Side-chain swaps in a nanobody against formate dehydrogenase subunit delta

The surface this nanobody covered was a mostly helical patch, with adjoining loops, on formate dehydrogenase subunit delta from Spongiibacteraceae. It mixed methionines and aromatic rings with histidines, an arginine and smaller polar groups. All structures and binding effects here were predicted by a model, so none should be taken as an experimental finding.

Target sequence: MTNVTTNTLDSAEHLVRMANSIAENLRHGASSDSDAAQQVAHHLRRFWAGSMKTQLKQYVLAGGQGLSDVARQAIDLIG

Starting nanobody: EVQLVESGGGLVQAGDSLRLSCTASGRLSSDSVTAWFRQAPGKEREFVSVIISFINYTDYADSVRGRFSISADSAKNTVYLQMNSLKPEDTAVYYCAVLQDYGGMTDDFEKSFDHWGQGTQVTVSS

A model of the two together, with the target as the first chain:
């Protein structure tokens, strides 16, 4: 997947990196990948603006390259 | 109310290093977001770097990636920007900004920040 240029592309890249970081952090305290993904989904629902969640969902629909397995699973869970 | 004080700016030669500091005088929440922005004369203010300790995250603008490093010392309530291999195009006023509530962050990243320092001038001569 090629990067989209400008501020929009930077926003998506930030969101991907943030989502992966959250997933890695929450995996340490979780009993399974599935449990971690639910905790990440809870985090995104609680803290992230709707537009940010929409951008991540669009990114997944476009292929989702670079998202960890836990982060991708969490994005699927938020719908 | 949080007040931010930047320091460490100055006049340097291309290839030199500088370290900027941003010290908060009030309490920062554990989920605060700290970023550096810069504004060169006649240009729009642009993102430089961000640290979000709450989620163990740092990031950089492409123009500075690999040369600049952001870090935090929570005991001193201070965020640092180490600037190596400085170039004339890095000349700008550098601003420290804080978002006290991570959940307030939006896709209009810069406008999310609710506290700003006065800025410190960095000038890189060739």

Numbering is sequential along each chain and follows no antibody scheme. In the starting binder's CDR2, Phe54 lay against target His43, Ile55 against Met18 and Ile22, and Tyr57 against Arg17 and Met18, while Asp59 paired with target His14 and Arg17. From CDR3, Tyr102 sat among target Met18, His43, Phe47 and Trp48, Met105 touched target Met18, and Asp107 hydrogen-bonded to target Ser51 and Gln55. Each variant was built on, and compared with, the best design so far, which I call the incumbent.

Here's my read on p.Tyr57Phe, p.Met105Ala and p.Thr106Pro together: a large predicted loss in affinity. Binder Tyr57 and Met105 had both leaned on target Met18, while Thr106 only grazed target Ala49 and Met52. The swaps removed a hydroxyl, shortened a hydrophobic side chain and constrained the CDR3 backbone. No reliable bound arrangement emerged, and I couldn't assign the damage to any one swap.

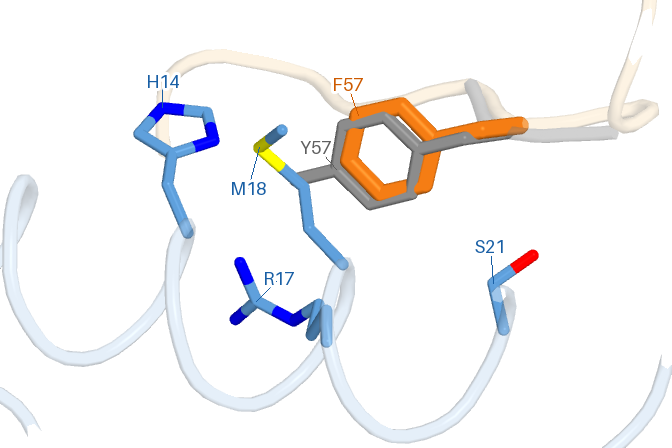
The p.Tyr57Phe swap laid onto the earlier pose, with the old side chain gray, the new one orange, and target His14, Arg17, Met18 and Ser21 blue. Here and below, any dashes link polar atoms that lie close in one sampled model; the text follows the consensus of the predictions, so the two can differ.

Next, p.Met105Tyr alone: a much worse binder, by prediction. A flexible CDR3 side chain resting on target Met18 became a rigid ring with a polar tip. The model could not place this variant with confidence, so there were no new contacts to explain why it fared badly in this background.

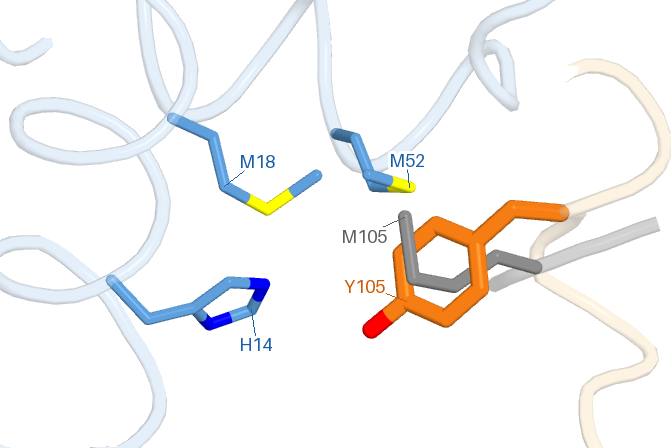
The p.Met105Tyr swap beside target His14, Met18 and Met52.

With p.Tyr57Ile in place, the binder was predicted to underperform the incumbent by a wide margin. The tyrosine had lain across target Arg17 and Met18, and the variant had no dependable pose. My inference was that a branched aliphatic group could not replace a flat ring against those two long side chains.

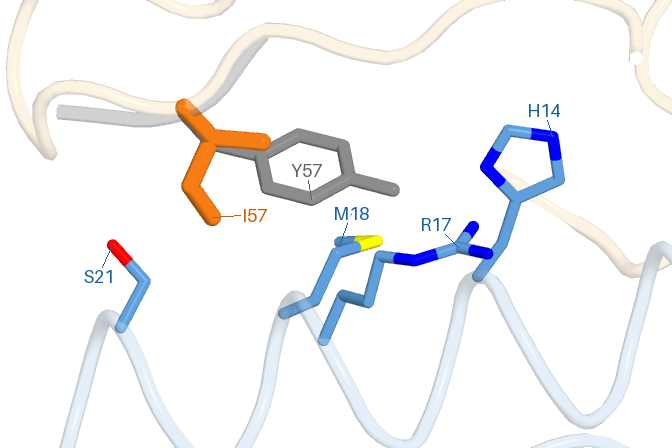
The p.Tyr57Ile swap on the earlier pose, with target His14, Arg17, Met18 and Ser21.

The binder with p.Phe54Leu, p.Tyr57Phe and p.Tyr102Trp was a far weaker predicted hit than the incumbent. Besides altering the CDR2 rings on target His43, Arg17 and Met18, it replaced Tyr102, which had hydrogen-bonded to target His43 and Trp48. Tryptophan is larger and lacks that hydroxyl, a plausible problem, but three swaps and an uncertain pose left the cause open.

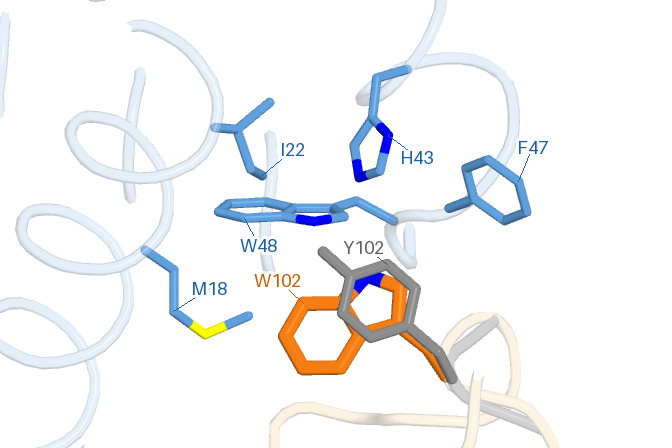
The p.Tyr102Trp swap on the earlier pose, among target Met18, Ile22, His43, Phe47 and Trp48.

When p.Tyr102Phe was introduced, the modelled complex was much weaker. This swap kept the ring that had nestled among target Met18, His43, Phe47 and Trp48 and deleted only its hydroxyl. Even so, the binder lost its well-defined placement, suggesting that the hydrogen bonds to target His43 and Trp48 helped anchor CDR3.

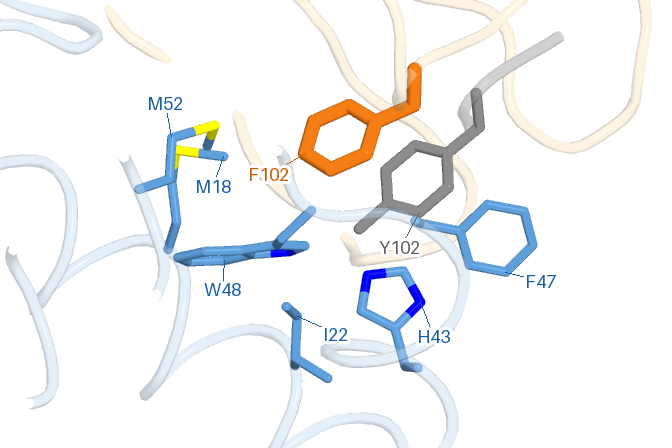
The p.Tyr102Phe swap among target Met18, Ile22, His43, Phe47, Trp48 and Met52.

My read on p.Tyr57Phe alone: a predicted gain in affinity. The new ring kept the contacts with target Arg17 and Met18 and added one with Ser21. Burying a hydroxyl without a partner is costly, so removing it may have let the ring settle more comfortably against the helix. This variant became the incumbent.

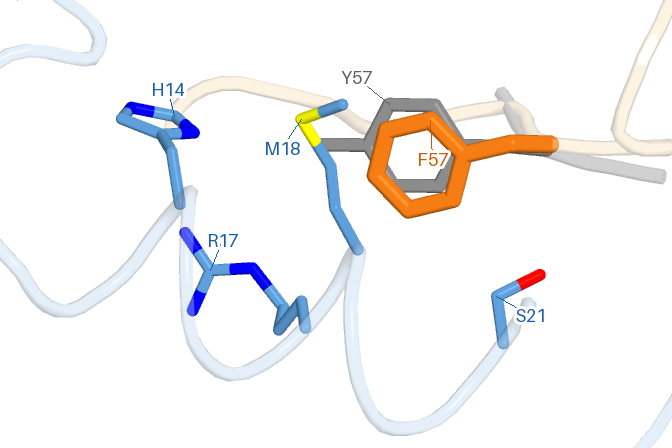
The p.Tyr57Phe swap against target His14, Arg17, Met18 and Ser21.

Then p.Met105Tyr again, now alongside Phe57: a much better binder, by prediction. The incumbent's Met105 had touched target Met18 and Met52. Tyrosine kept Met18 and both packed against and hydrogen-bonded to target His14. Binder Phe57 and Asp59 also gained packing with His14, and Asp107 with target Met52, while Tyr102 gave up its packing against target Met18 and Trp48.

The same swap had fared badly alongside Tyr57, so its effect depended on one hydroxyl in another loop. Perhaps the two rings, sharing target His14 and Met18, fitted together only without it. Both Phe57 and Tyr105 were carried forward.

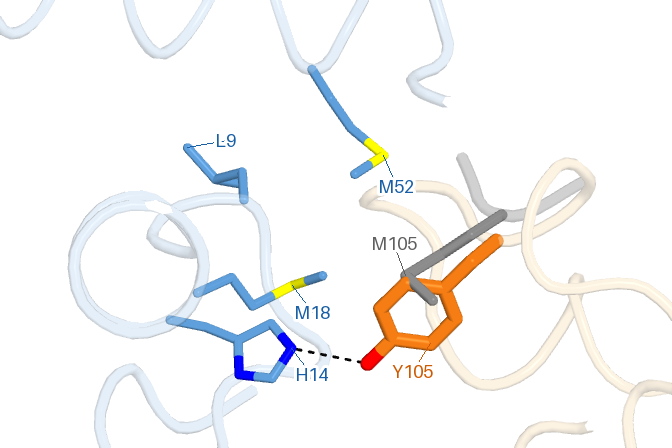
The p.Met105Tyr swap with target Leu9, His14, Met18 and Met52.

With p.Ser32Ala, p.Ser53Lys and p.Gly103Ala in place, the binder was predicted to outbind the incumbent. Position 32 in CDR1 and position 53 in CDR2 made no consistent target contact before or after. In CDR3, Gly103 had only brushed target Phe47, whereas alanine packed against that ring. A methyl group on an aromatic surface was the most visible explanation, though this variant did not isolate it. All three swaps entered the incumbent.

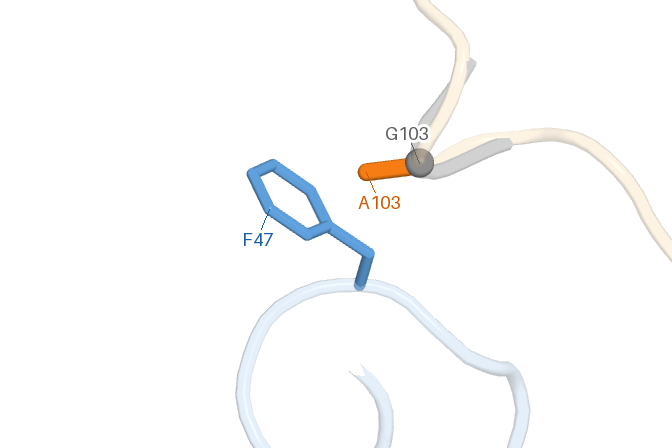
The p.Gly103Ala swap next to target Phe47.

The binder with p.Tyr105Ser was a far weaker computed hit than the incumbent. Tyrosine had supplied a hydrogen bond to target His14 and packing against Met18, and the variant yielded no trustworthy pose. Serine retained a hydroxyl but probably had neither the reach nor the surface for those jobs.

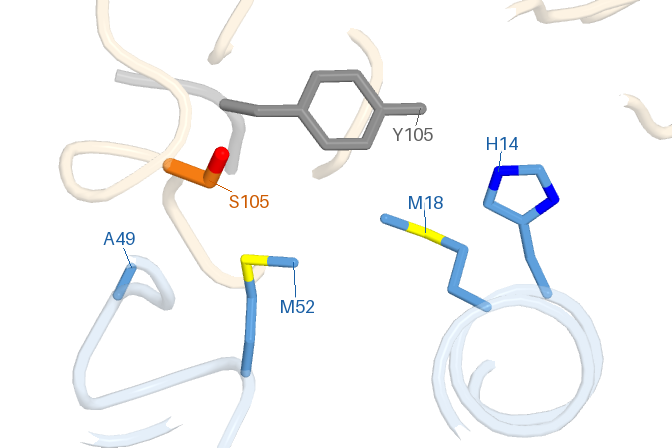
The p.Tyr105Ser swap near target His14, Met18, Ala49 and Met52.

When p.Phe54Leu, p.Asn56Arg and p.Tyr102Ala were introduced, the predicted complex was much weaker. Binder Phe54 and Tyr102 had both pressed on target His43 and Phe47, and Asn56 had made a backbone hydrogen bond to target Ser21. The new geometry was unresolved. Losing the ring and hydroxyl of Tyr102 was my main suspect, but the other swaps could have contributed.

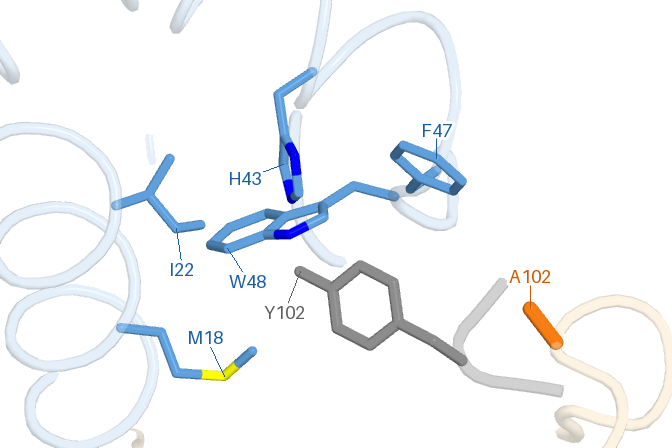
The p.Tyr102Ala swap on the earlier pose, with target Met18, Ile22, His43, Phe47 and Trp48.

Here's my read on p.Ala103Ile: a steep predicted drop in affinity. Alanine had rested on target Phe47, and with isoleucine the model found no convincing fit. More hydrophobic surface helps only where there is room, and I suspected that the branched side chain crowded the target ring or its own loop.

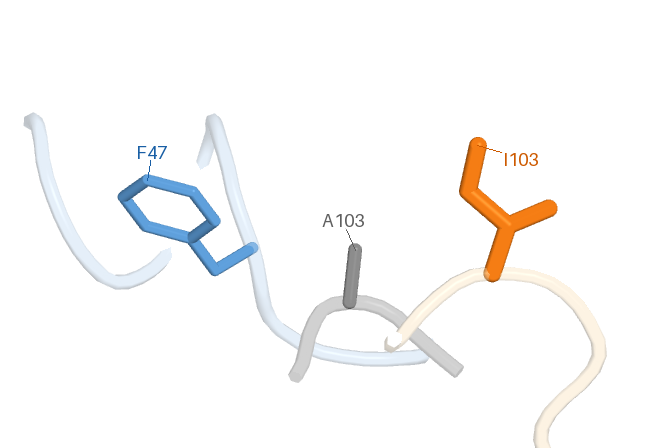
The p.Ala103Ile swap on the earlier pose, beside target Phe47.

Next, p.Ala103Tyr, p.Tyr105Phe and p.Phe109His: a much worse binder in the model. These CDR3 swaps added bulk beside target Phe47, removed the hydroxyl available to target His14, and put a more polar ring where Phe109 had covered target Leu9, Ser11 and His14. Any of them could have hurt, and no firm pose emerged to help separate them.

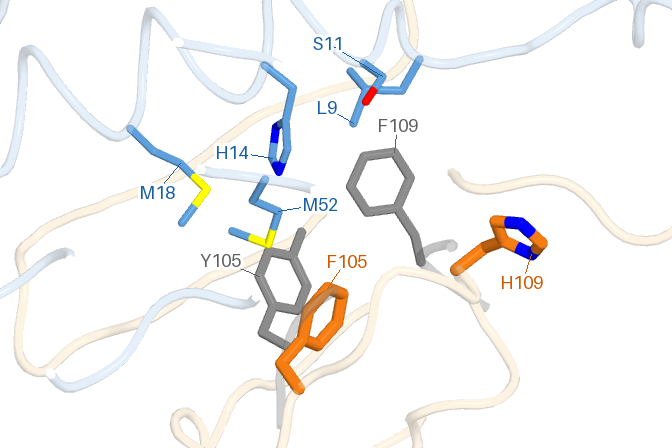
The p.Tyr105Phe and p.Phe109His swaps on the earlier pose, with target Leu9, Ser11, His14, Met18 and Met52.

With p.Phe57Met in place, the binder was expected to fall far short of the incumbent. Phenylalanine had spanned target His14, Arg17, Met18 and Ser21, while the methionine variant could not be placed reliably. As with isoleucine earlier, hydrophobicity alone seemed insufficient, which pointed to the ring's broad, rigid shape.

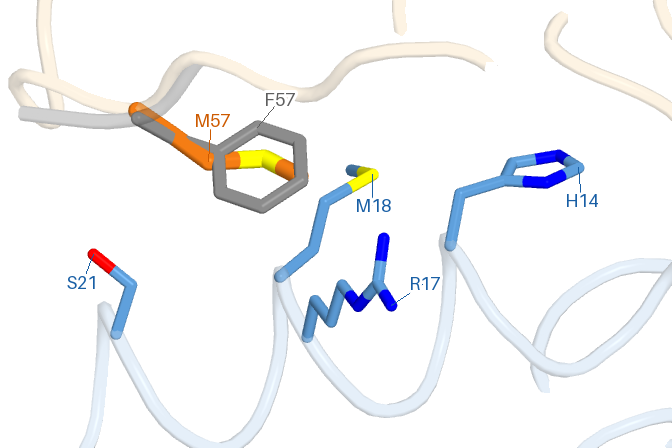
The p.Phe57Met swap against target His14, Arg17, Met18 and Ser21.

The binder with p.Phe54Leu, p.Tyr102His and p.Ala103Gly was a much weaker predicted hit than the incumbent. All three replaced residues had touched target Phe47, and each became smaller. Histidine can form hydrogen bonds, but may not have reached target His43 and Trp48 as tyrosine did. Without a credible pose, thinner packing and lost bonds both remained guesses.

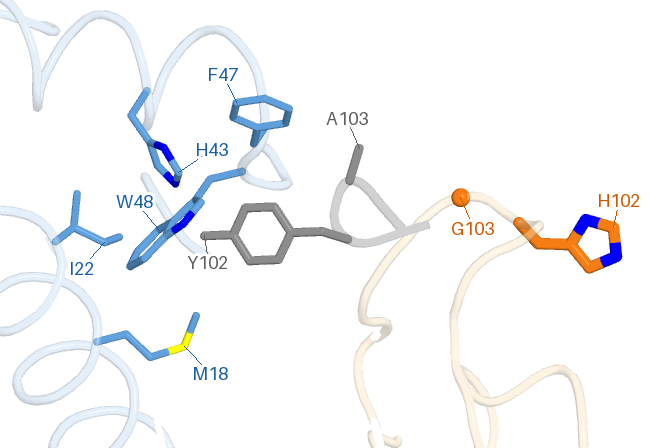
The p.Tyr102His and p.Ala103Gly swaps on the earlier pose, with target Met18, Ile22, His43, Phe47 and Trp48.

When p.Phe54Ile, p.Asp59Tyr and p.Tyr105His were introduced, the computed complex was far weaker. Binder Asp59 had hydrogen-bonded to target His14 and formed a salt bridge with Arg17, a charge pairing that neutral tyrosine cannot make. The other swaps removed a ring from target His43 and Phe47 and shortened the one at His14 and Met18. The binding geometry was left uncertain, as was each swap's share of the loss.

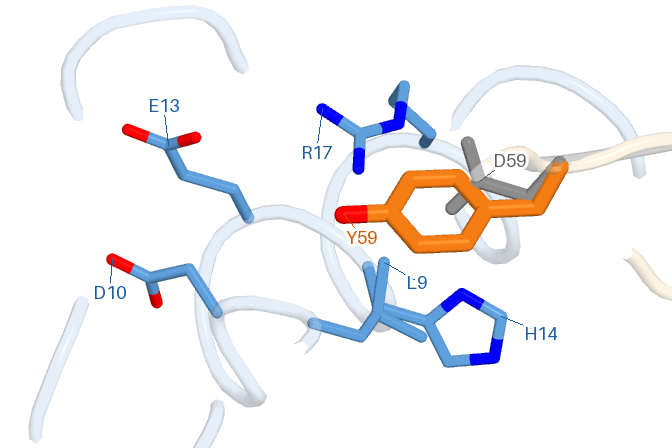
The p.Asp59Tyr swap on the earlier pose, near target Leu9, Asp10, Glu13, His14 and Arg17.

My read on p.Ala103Trp: a large predicted loss in affinity. The methyl group against target Phe47 became a bulky double ring, and the model settled on no clear arrangement. Together with the isoleucine result, this suggested that the position had little space to spare.

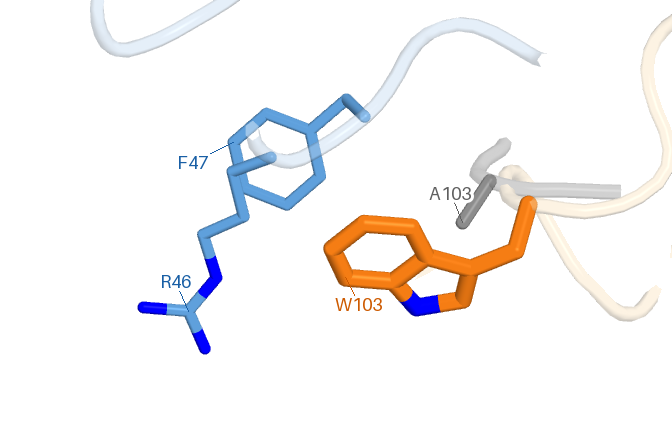
The p.Ala103Trp swap beside target Arg46 and Phe47.

The best design overall carried p.Ser32Ala, p.Ser53Lys, p.Tyr57Phe, p.Gly103Ala and p.Met105Tyr. It was predicted to bind far better than the starting nanobody, with a confidently modelled interface.

Final sequence: EVQLVESGGGLVQAGDSLRLSCTASGRLSSDAVTAWFRQAPGKEREFVSVIIKFINFTDYADSVRGRFSISADSAKNTVYLQMNSLKPEDTAVYYCAVLQDYAGYTDDFEKSFDHWGQGTQVTVSS

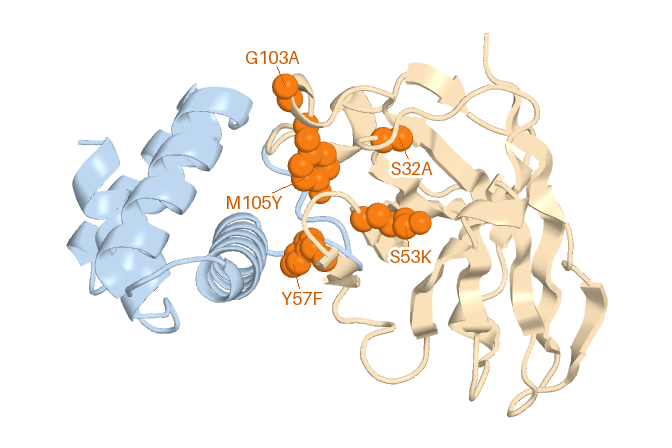
The whole final complex, with the target pale blue, the binder pale orange and the side chains that differ from the start as orange spheres.

For this target, the predictions favored two groups of binder residues. Around target His14, Arg17 and Met18, they favored phenylalanine at 57 paired with tyrosine at 105, with Asp59 supplying a complementary charge. Around target His43, Phe47 and Trp48, they favored tyrosine at 102, hydroxyl included, and a small side chain such as alanine at 103, with Phe54 alongside. Phe54, Asp59 and Phe109 were changed only in combinations, so the case for keeping them rested mainly on their contacts. Further support came from backbone hydrogen bonds between binder Ile55 and Asn56 and target Ser21, from Asp107 bonding to target Ser51 and Gln55, and from the binder's own framework Phe47 against target Leu9.

The predictions argued against isoleucine or methionine at 57, losing the hydroxyl at 102, bulk at 103 and a short side chain at 105. They also favored treating positions 57 and 105 as a pair, since Tyr105 improved modelled binding only once Phe57 was there.